Fitting an antibody to a charged patch on a cupin

How does an antibody grip a surface where charged and greasy side chains lie side by side? This site on an RmlC-type cupin domain-containing protein from Pseudomonadota mixes acids and arginines with nonpolar residues and exposed backbone. Covering the nonpolar parts can pay off, but every polar group that loses its water along the way needs a new partner.

Target sequence: MIVDENMPNLADIKPEDRRVSNIRNGKFVTLISDGVEDGSVLQLNDDKPLGTGFHIYRMAAGETTVAHQHASDEEFYIIEGDIIDHDVTRYGAGDLVWLRKGTEHTSYSPNGCLIVVYLEA

Starting antibody Fv: VH: EVQLVQSGAEVKKPGESLKISCKGSGYTSKHNFIGWVRQMPGKGLEWMGIINVNYGASRYSPSFQGQVTISADKSITTAYLQWSSLKASDTAMYYCARLGEGNGFHYWGQGTLVTVSS VL: DIVMTQTPLSSPVTLGQPASISCRSSQSLSGEFVNSGVSWLQQRPGQPPRLLIYDVSNRFSGVPDRFSGSGAGTDFTLKISRVEAEDVGVYYCMQGVGQPPTFGGGTKVEIK

Here is the predicted structure of the unmutated complex.
């Protein structure tokens, strides 16, 4: 975008076109996969199925994820905590991770974790 | 109720091979992370490596990479620690322990004393 | 590797008196949203280690309430409110936040 010296007059973003939440007080919703609890998510875009698209994912300490094969790439960033994949690969705070579509994994979180996830449905 | 039972003490000579075991019971889980810890005579605890018994994948401390082999047999819920050629400096107590919540080793085996002398 | 520095190396204590063991990590282990991953182990003479405290302050099953853990950041403490004869042994702190997991050097508790 090129900014003109005479700044254009911009309309306010309508309340229905903006959602904001903070991880400190946002409402996390339990994610159910194959009939079992699979962590919880903070997801603002309700046009996407829960646990897909862009969301924040949370695991409690000592919990595991439900294994499933991804139909698309999965990308995530570790905000805090840790995750150990079944092949003993460990991710910690600050790690940016990309998993190619078709991979399958299940993970354990000894400390619990809070991560940003992008996953297409 | 959770138990880790290790194989018995071993007396070996330098250059011999050895495989010791750690059998788990009393739990079910999608993951079964078993770590191996060395305690040299009169010394503290040293982490050697870890294995997911359910999937067979292992990872080593840099100090032990290439020095030992960690493996598992999921069908009997057993982890193994193995040397291809023992040295006198391998004389130590070896423990297995199961990783749990809070990154604690919640359950420990009784230990396997390995003595290597000529 | 995260270094866990444990003090004192030896703690001779009169029966019924308190004991306090410190562990300092080379980098902060505290999180705002998740557990810190610091645990404490007891190794009685001739026995395997056993877990006392996980996640800084949670007593493991069967551990007497005279044992308590606390701390944040880089500084962590195990306290025994009244030392009993059965508490003789070596105590280790451990972190599992970073790779690899690492132990403190140990503190020997003994009755004087």
């Amino acid at each position: 975008m090129i900014v003109d010296e005479n700044m254009p007059n911009l309309a306010d973003i309508k309340p229905e076109d903006r959602r904001v939440s903070n991880i400190r007080n946002g409402k996390f919703v339990t994610l159910i996969s194959d009939g079992v609890e699979d962590g919880s998510v903070l997801q603002l875009n309700d046009d996407k199925p829960l646990g897909t698209g862009f969301h924040i994912y949370r695991m409690a300490a000592g919990e595991t994820t439900v294994a499933h094969q991804h139909a698309s790439d999965e990308e995530f960033y570790i905000i805090e905590g840790d995750i150990i994949d079944h092949d003993v690969t460990r991710y910690g705070a600050g790690d940016l991770v990309w998993l190619r579509k078709g991979t399958e994994h299940t993970s354990y979180s000894p400390n619990g974790c809070l991560i940003v996830v992008y996953l297409e449905a | 109720e959770v138990q880790l039972v290790q194989s018995g003490a071993e007396v070996k000579k330098p250059g011999e091979s050895l495989k010791i075991s750690c059998k788990g019971s009393g739990y079910t889980s999608k993951h079964n992370f078993i770590g191996w810890v060395r305690q040299m005579p009169g010394k503290g605890l040293e982490w050697m490596g870890i294995i997911n018994v359910n999937y067979g994948a292992s990872r080593y401390s840099p100090s032990f990479q290439g020095q030992v082999t960690i493996s598992a047999d999921k069908s009997i819920t057993t982890a193994y620690l193995q040397w291809s050629s023992l040295k006198a400096s391998d004389t130590a107590m070896y423990y297995c322990a199961r990783l749990g919540e809070g990154n604690g080793f919640h359950y420990w085996g009784q230990g396997t004393l390995v003595t290597v002398s000529s | 590797d995260i270094v866990m520095t444990q003090t004192p190396l030896s703690s001779p204590v009169t029966l019924g008196q308190p004991a306090s063991i410190s562990c300092r990590s080379s980098q902060s282990l505290s999180g705002e949203f998740v557990n810190s991953g610091v645990s404490w182990l007891q190794q009685r003479p001739g026995q395997p280690p056993r877990l006392l405290i996980y996640d800084v302050s949670n007593r493991f099953s069967g551990v007497p309430d005279r044992f308590s853990g606390s701390g944040a950041g880089t500084d962590f403490t195990l306290k025994i409110s009244r030392v009993e004869a059965e508490d003789v042994g070596v105590y280790y702190c451990m972190q599992g936040v970073g790779q690899p997991p690492t132990f403190g050097g140990g503190t020997k508790v003994e009755i004087k």

All structures and binding outcomes here were computed, and none was measured. Numbering runs sequentially along each chain. Antibody residues are marked heavy or light, and unmarked residues belong to the target. Each candidate was made from the best design so far, called the parent, and compared with it.

1. The first candidate combined heavy G102K with light S36Y/G37I. Heavy G102, in CDR-H3, shared a backbone hydrogen bond with P110, while both light residues, in CDR-L1, only grazed N111. The result was a predicted loss, and the parent stayed. The lysine kept the backbone bond and reached A61, the tyrosine bonded to the backbone of G81, and the isoleucine rested against N111. However, heavy N103 lost its bonds to D82 and R90, and heavy E101 left A61, suggesting that the added bulk disturbed its neighbours.

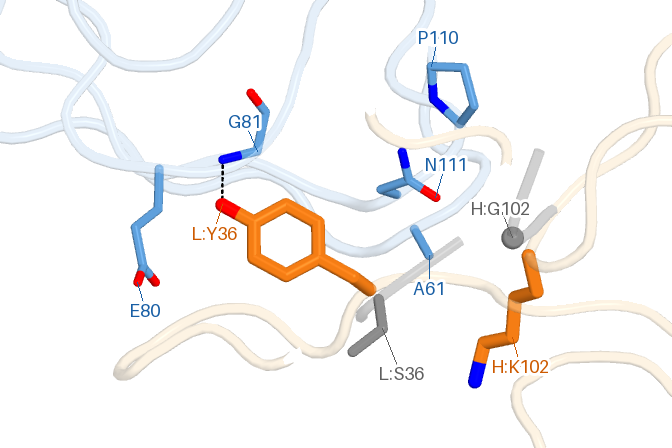
Heavy G102K and light S36Y near A61, G81, P110 and N111, with old side chains gray, new ones orange and target residues blue. The close-ups each come from a single predicted structure, whose polar contacts are dashed; the text counts only contacts that most of the models share.

2. Next came heavy N52Y/R59L with light Q99D. In CDR-H2, heavy N52 had bonded to the backbone of H86 and heavy R59 had leaned on V88, while light Q99 in CDR-L3 lay against R90. This candidate scored far below the parent and was dropped. It could not be placed reliably on the target, so there were no contacts to show which mutation was responsible.

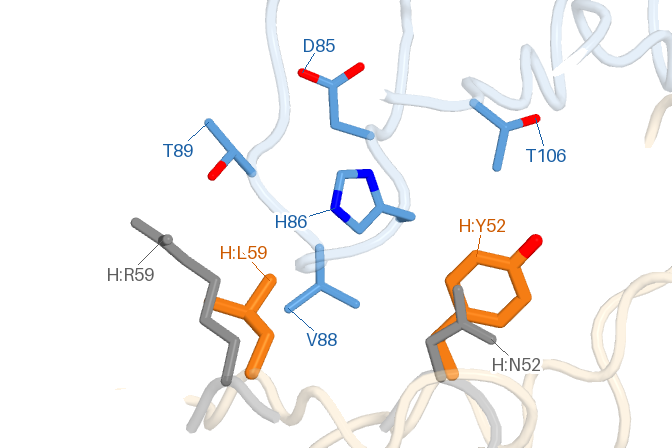
Heavy N52Y/R59L with target residues including H86, V88 and T106.

3. Heavy E101H was paired with light G37N/G96E. Heavy E101 had touched A61 and bonded to Y108 through its backbone, light G37 had brushed N111, and the backbone of light G96 had bonded to R90. The set was predicted to impair binding and was not kept. The histidine held the Y108 bond but lost A61, and the new light residues made only glancing contacts. Farther away, light E32 lost its salt bridge to R24 and its bond to E80, and light F33 left I23. Replacing the glycines may have shifted the light loops.

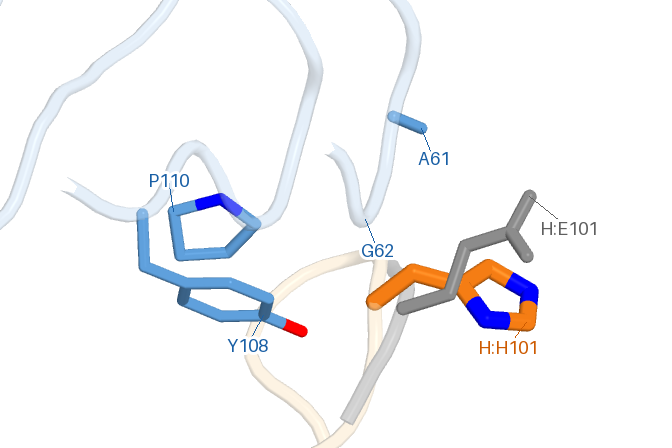
Heavy E101H beside A61, G62, Y108 and P110.

4. Heavy N103S changed a CDR-H3 asparagine that had hydrogen-bonded to D82, R90 and N111 and rested on P110. It brought a predicted gain and became the parent. The serine kept only the N111 bond, while light N35 now settled against N111 too. Contacts alone do not explain the gain, though a smaller residue may have let the neighbouring loops sit more comfortably.

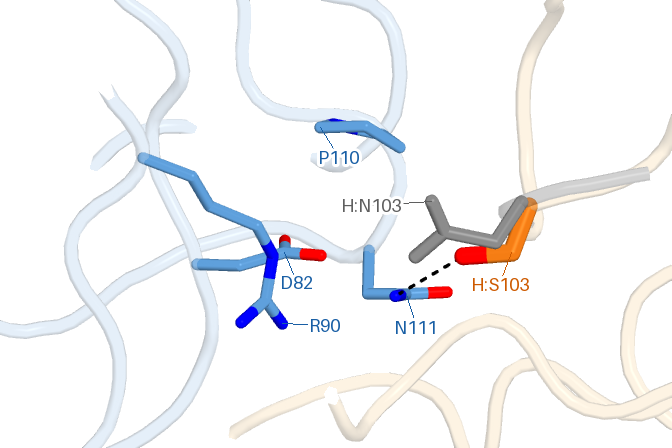
Heavy N103S among D82, R90, P110 and N111.

5. This candidate carried heavy F33V/S103N and light E32N. Heavy F33, in CDR-H1, had covered I84, V88 and Y108, and heavy S103 had bonded to N111. Light E32 had formed a salt bridge with R24 and a backbone bond to E80. A large predicted loss left the parent in place, and no dependable model of the complex emerged. Because the starting design had bound in the model with asparagine at heavy 103, the lost aromatic ring or salt bridge seems the likelier cause.

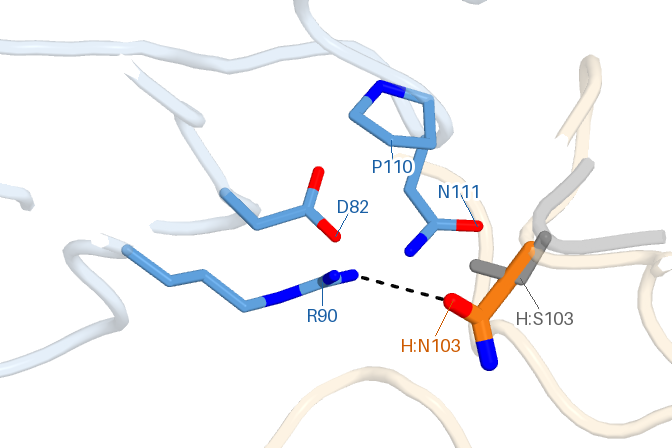
Heavy S103N shown with D82, R90, P110 and N111.

6. Heavy G102K returned, now with light G96S. The heavy glycine had bonded to the backbone of P110, and the light one had skimmed D82, R90 and N111. The pair scored below the parent and was discarded. Light S96 gained backbone bonds to R90 and N111, but the P110 bond passed from heavy 102 to heavy S103. Heavy E101 lost A61 and G62, and heavy F33 lost V88. Both candidates with this lysine had pulled heavy E101 off A61, hinting that CDR-H3 sat better with glycine.

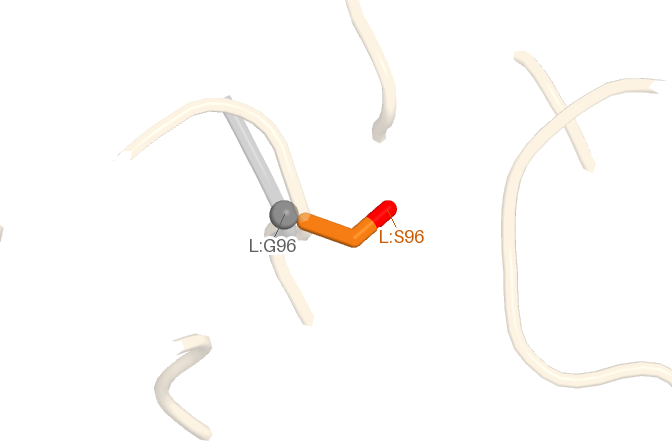
Light G96S, with no target residue near enough to be drawn.

7. Light G31K/N35S altered CDR-L1, where the glycine had scarcely reached E80 and the asparagine had lain against N111, bonded backbone to backbone. Together they were predicted to improve binding, and both were carried forward. The serine preserved the N111 contacts, and the lysine lay against E80. A positive side chain beside an acid is a plausible benefit, although no salt bridge appeared and neither mutation was tested alone.

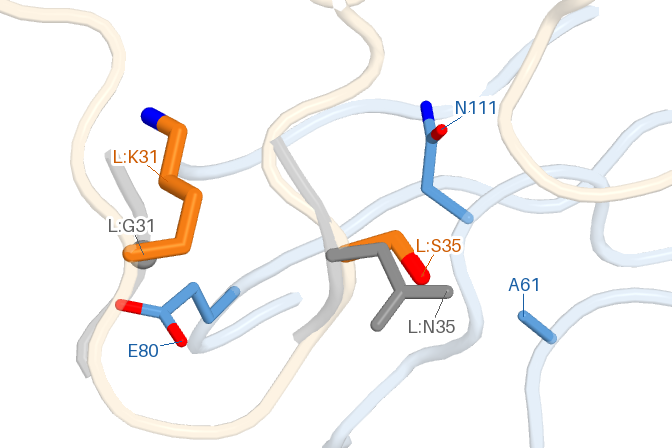
Light G31K/N35S with A61, E80 and N111.

8. Heavy A57G/G104A was combined with light Q99D. Heavy A57 had rested on D87, heavy G104 had no consistent target contact, and light Q99 had touched R90. The candidate scored above the parent and replaced it. The aspartate still lay against R90, the new alanine made no lasting contact, the new glycine only grazed D87 and V88, and heavy S103 lost its N111 bond. These contacts offer little explanation. A negative charge near R90 or a stiffer CDR-H3 might have contributed.

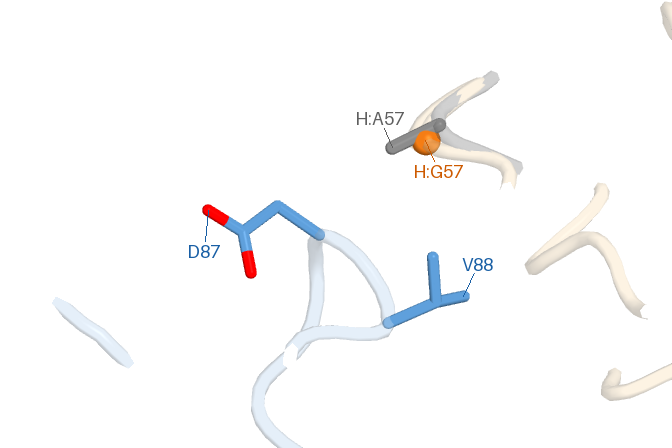
Heavy A57G next to D87 and V88.

9. Heavy R59Q came with light V34L/G98Q. The arginine had bonded to the backbone of V88 and lain along V88 and R90. Light V34 had nestled among E80, G81, G112 and C113, its backbone bonded to E80, and light G98 had brushed R90. The predicted loss was large, so the parent stood. Heavy Q59 kept only its contact with V88, the leucine lost G81, and light Q98 found no stable partner. Light S35 also lost its backbone bond to N111. New polar contacts from heavy S103 and light D99 apparently could not make up for the lost backbone bonds and altered fit.

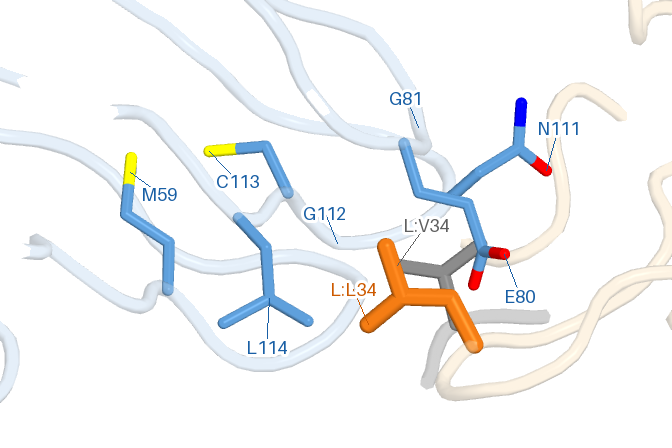
Light V34L with target residues including E80, G81, G112 and C113.

10. The next set was heavy H31N/E101L with light V34F. Heavy H31 had touched T64, H86, T106, S107 and Y108 and bonded to T106. Heavy E101 had met A61, G62 and Y108, and light V34 had occupied its niche by G81. This was predicted to impair binding and was set aside. The asparagine made only a bond to T64, and the leucine lost G62. The phenylalanine reached R58 and L114 but left G81, while light S35 came away from N111. Either the missing histidine or crowding in CDR-L1 could account for the loss.

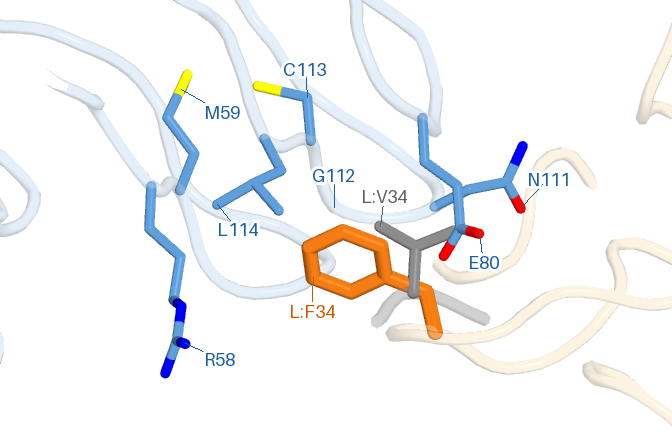
Light V34F with target residues including R58, E80, C113 and L114.

11. Heavy S103D was joined by light F33G. The serine had sat loosely near D82, P110 and N111, whereas the phenylalanine had pressed against I23, R24, E80 and L114, with a backbone bond to E80. Scoring far below the parent, this candidate went no further. The glycine retained just a trace of contact with E80, and light K31 lost E80 as well. The aspartate paired with R90 and bonded to N111, but sat close to the negative D82. Removing the ring probably cost a good deal, and repulsion may have added to it.

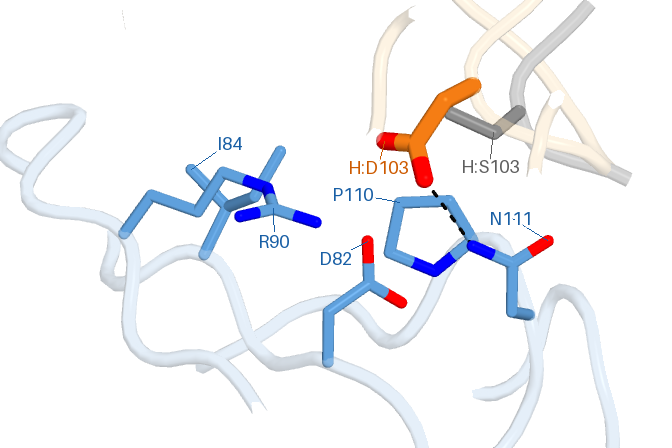
Heavy S103D among D82, I84, R90, P110 and N111.

12. Light D99E lengthened the acid lying against R90. Predicted binding was essentially unchanged, and the aspartate stayed. The glutamate kept the contact and added a salt bridge to R90, whose benefit may have been offset by the cost of shedding water and ordering a longer side chain.

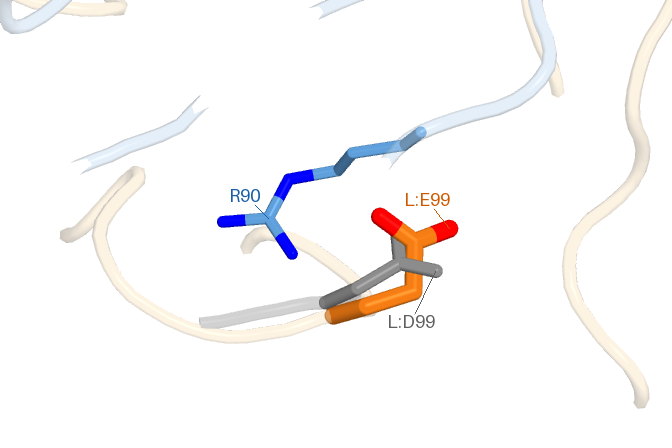
Light D99E beside R90.

13. Light V34G removed the side chain that had fitted among E80, G81, G112 and C113. A predicted loss followed, and valine was retained. The backbone bond to E80 survived and heavy S103 regained its N111 bond, but the packing in the niche was gone. This single mutation suggests that filling the niche mattered. Leucine and phenylalanine may have overfilled it, though both came with other mutations.

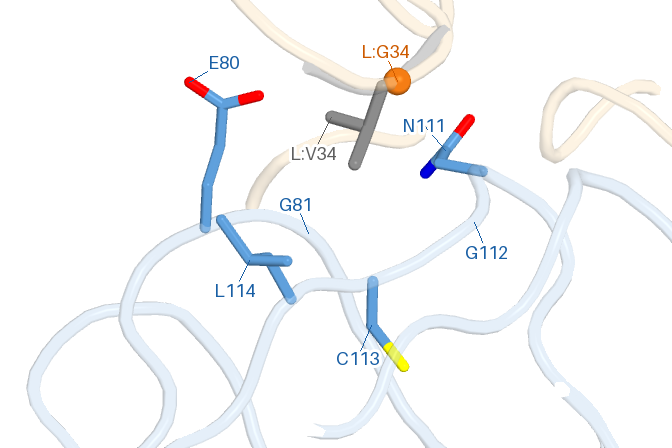
Light V34G with E80, G81, N111, G112, C113 and L114.

14. Heavy G57S added a small side chain where glycine had only skirted D87 and V88. It scored about level with the parent, which was kept. The serine rested on D87 and heavy K30 picked up T64, so these contacts seem to have added little.

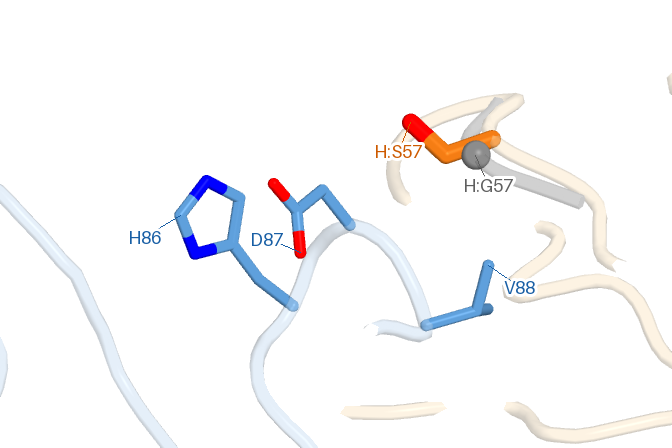
Heavy G57S near H86, D87 and V88.

The best design was candidate 8, carrying heavy A57G/N103S/G104A and light G31K/N35S/Q99D. It scored far above the starting antibody, and its interface was modelled with confidence.

Final design: VH: EVQLVQSGAEVKKPGESLKISCKGSGYTSKHNFIGWVRQMPGKGLEWMGIINVNYGGSRYSPSFQGQVTISADKSITTAYLQWSSLKASDTAMYYCARLGEGSAFHYWGQGTLVTVSS VL: DIVMTQTPLSSPVTLGQPASISCRSSQSLSKEFVSSGVSWLQQRPGQPPRLLIYDVSNRFSGVPDRFSGSGAGTDFTLKISRVEAEDVGVYYCMQGVGDPPTFGGGTKVEIK

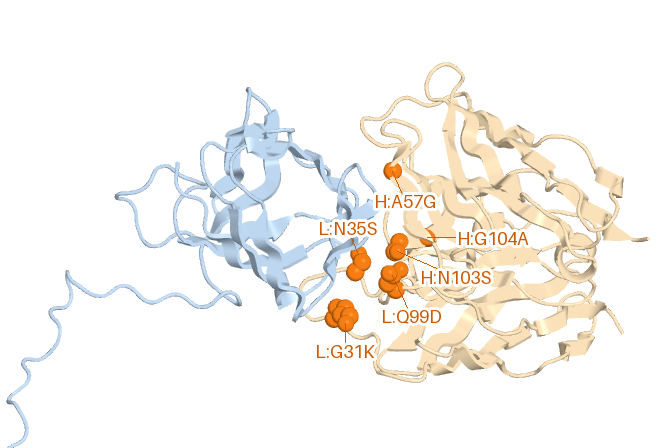
The final complex, with the target pale blue, the antibody pale orange and side chains that differ from the start as orange spheres.

For this target, the predictions favored ring side chains on both chains: heavy H31 against H86, T106 and Y108, heavy F33 over I84, V88 and Y108, and light F33 against I23, R24 and L114. Heavy Y55 also contacted H86 and T106 but was never varied. Polar support came from heavy N52 and heavy R59 bonding to target backbone, light E32 pairing with R24, and light K31 and light D99 lying beside opposite charges. Most of this evidence came from combined mutations. The clearest individual preferences were for a compact valine at light 34 and a small, neutral serine at heavy 103, while heavy 57 and light 99 tolerated modest changes.

The predictions argued against stripping away the rings, adding bulk at heavy G102, light G37 or light G96, and perhaps placing an acid beside D82. They favored preserving the backbone bonds to E80, Y108, P110 and N111, and an extra hydrogen bond or salt bridge was no guarantee of a predicted gain.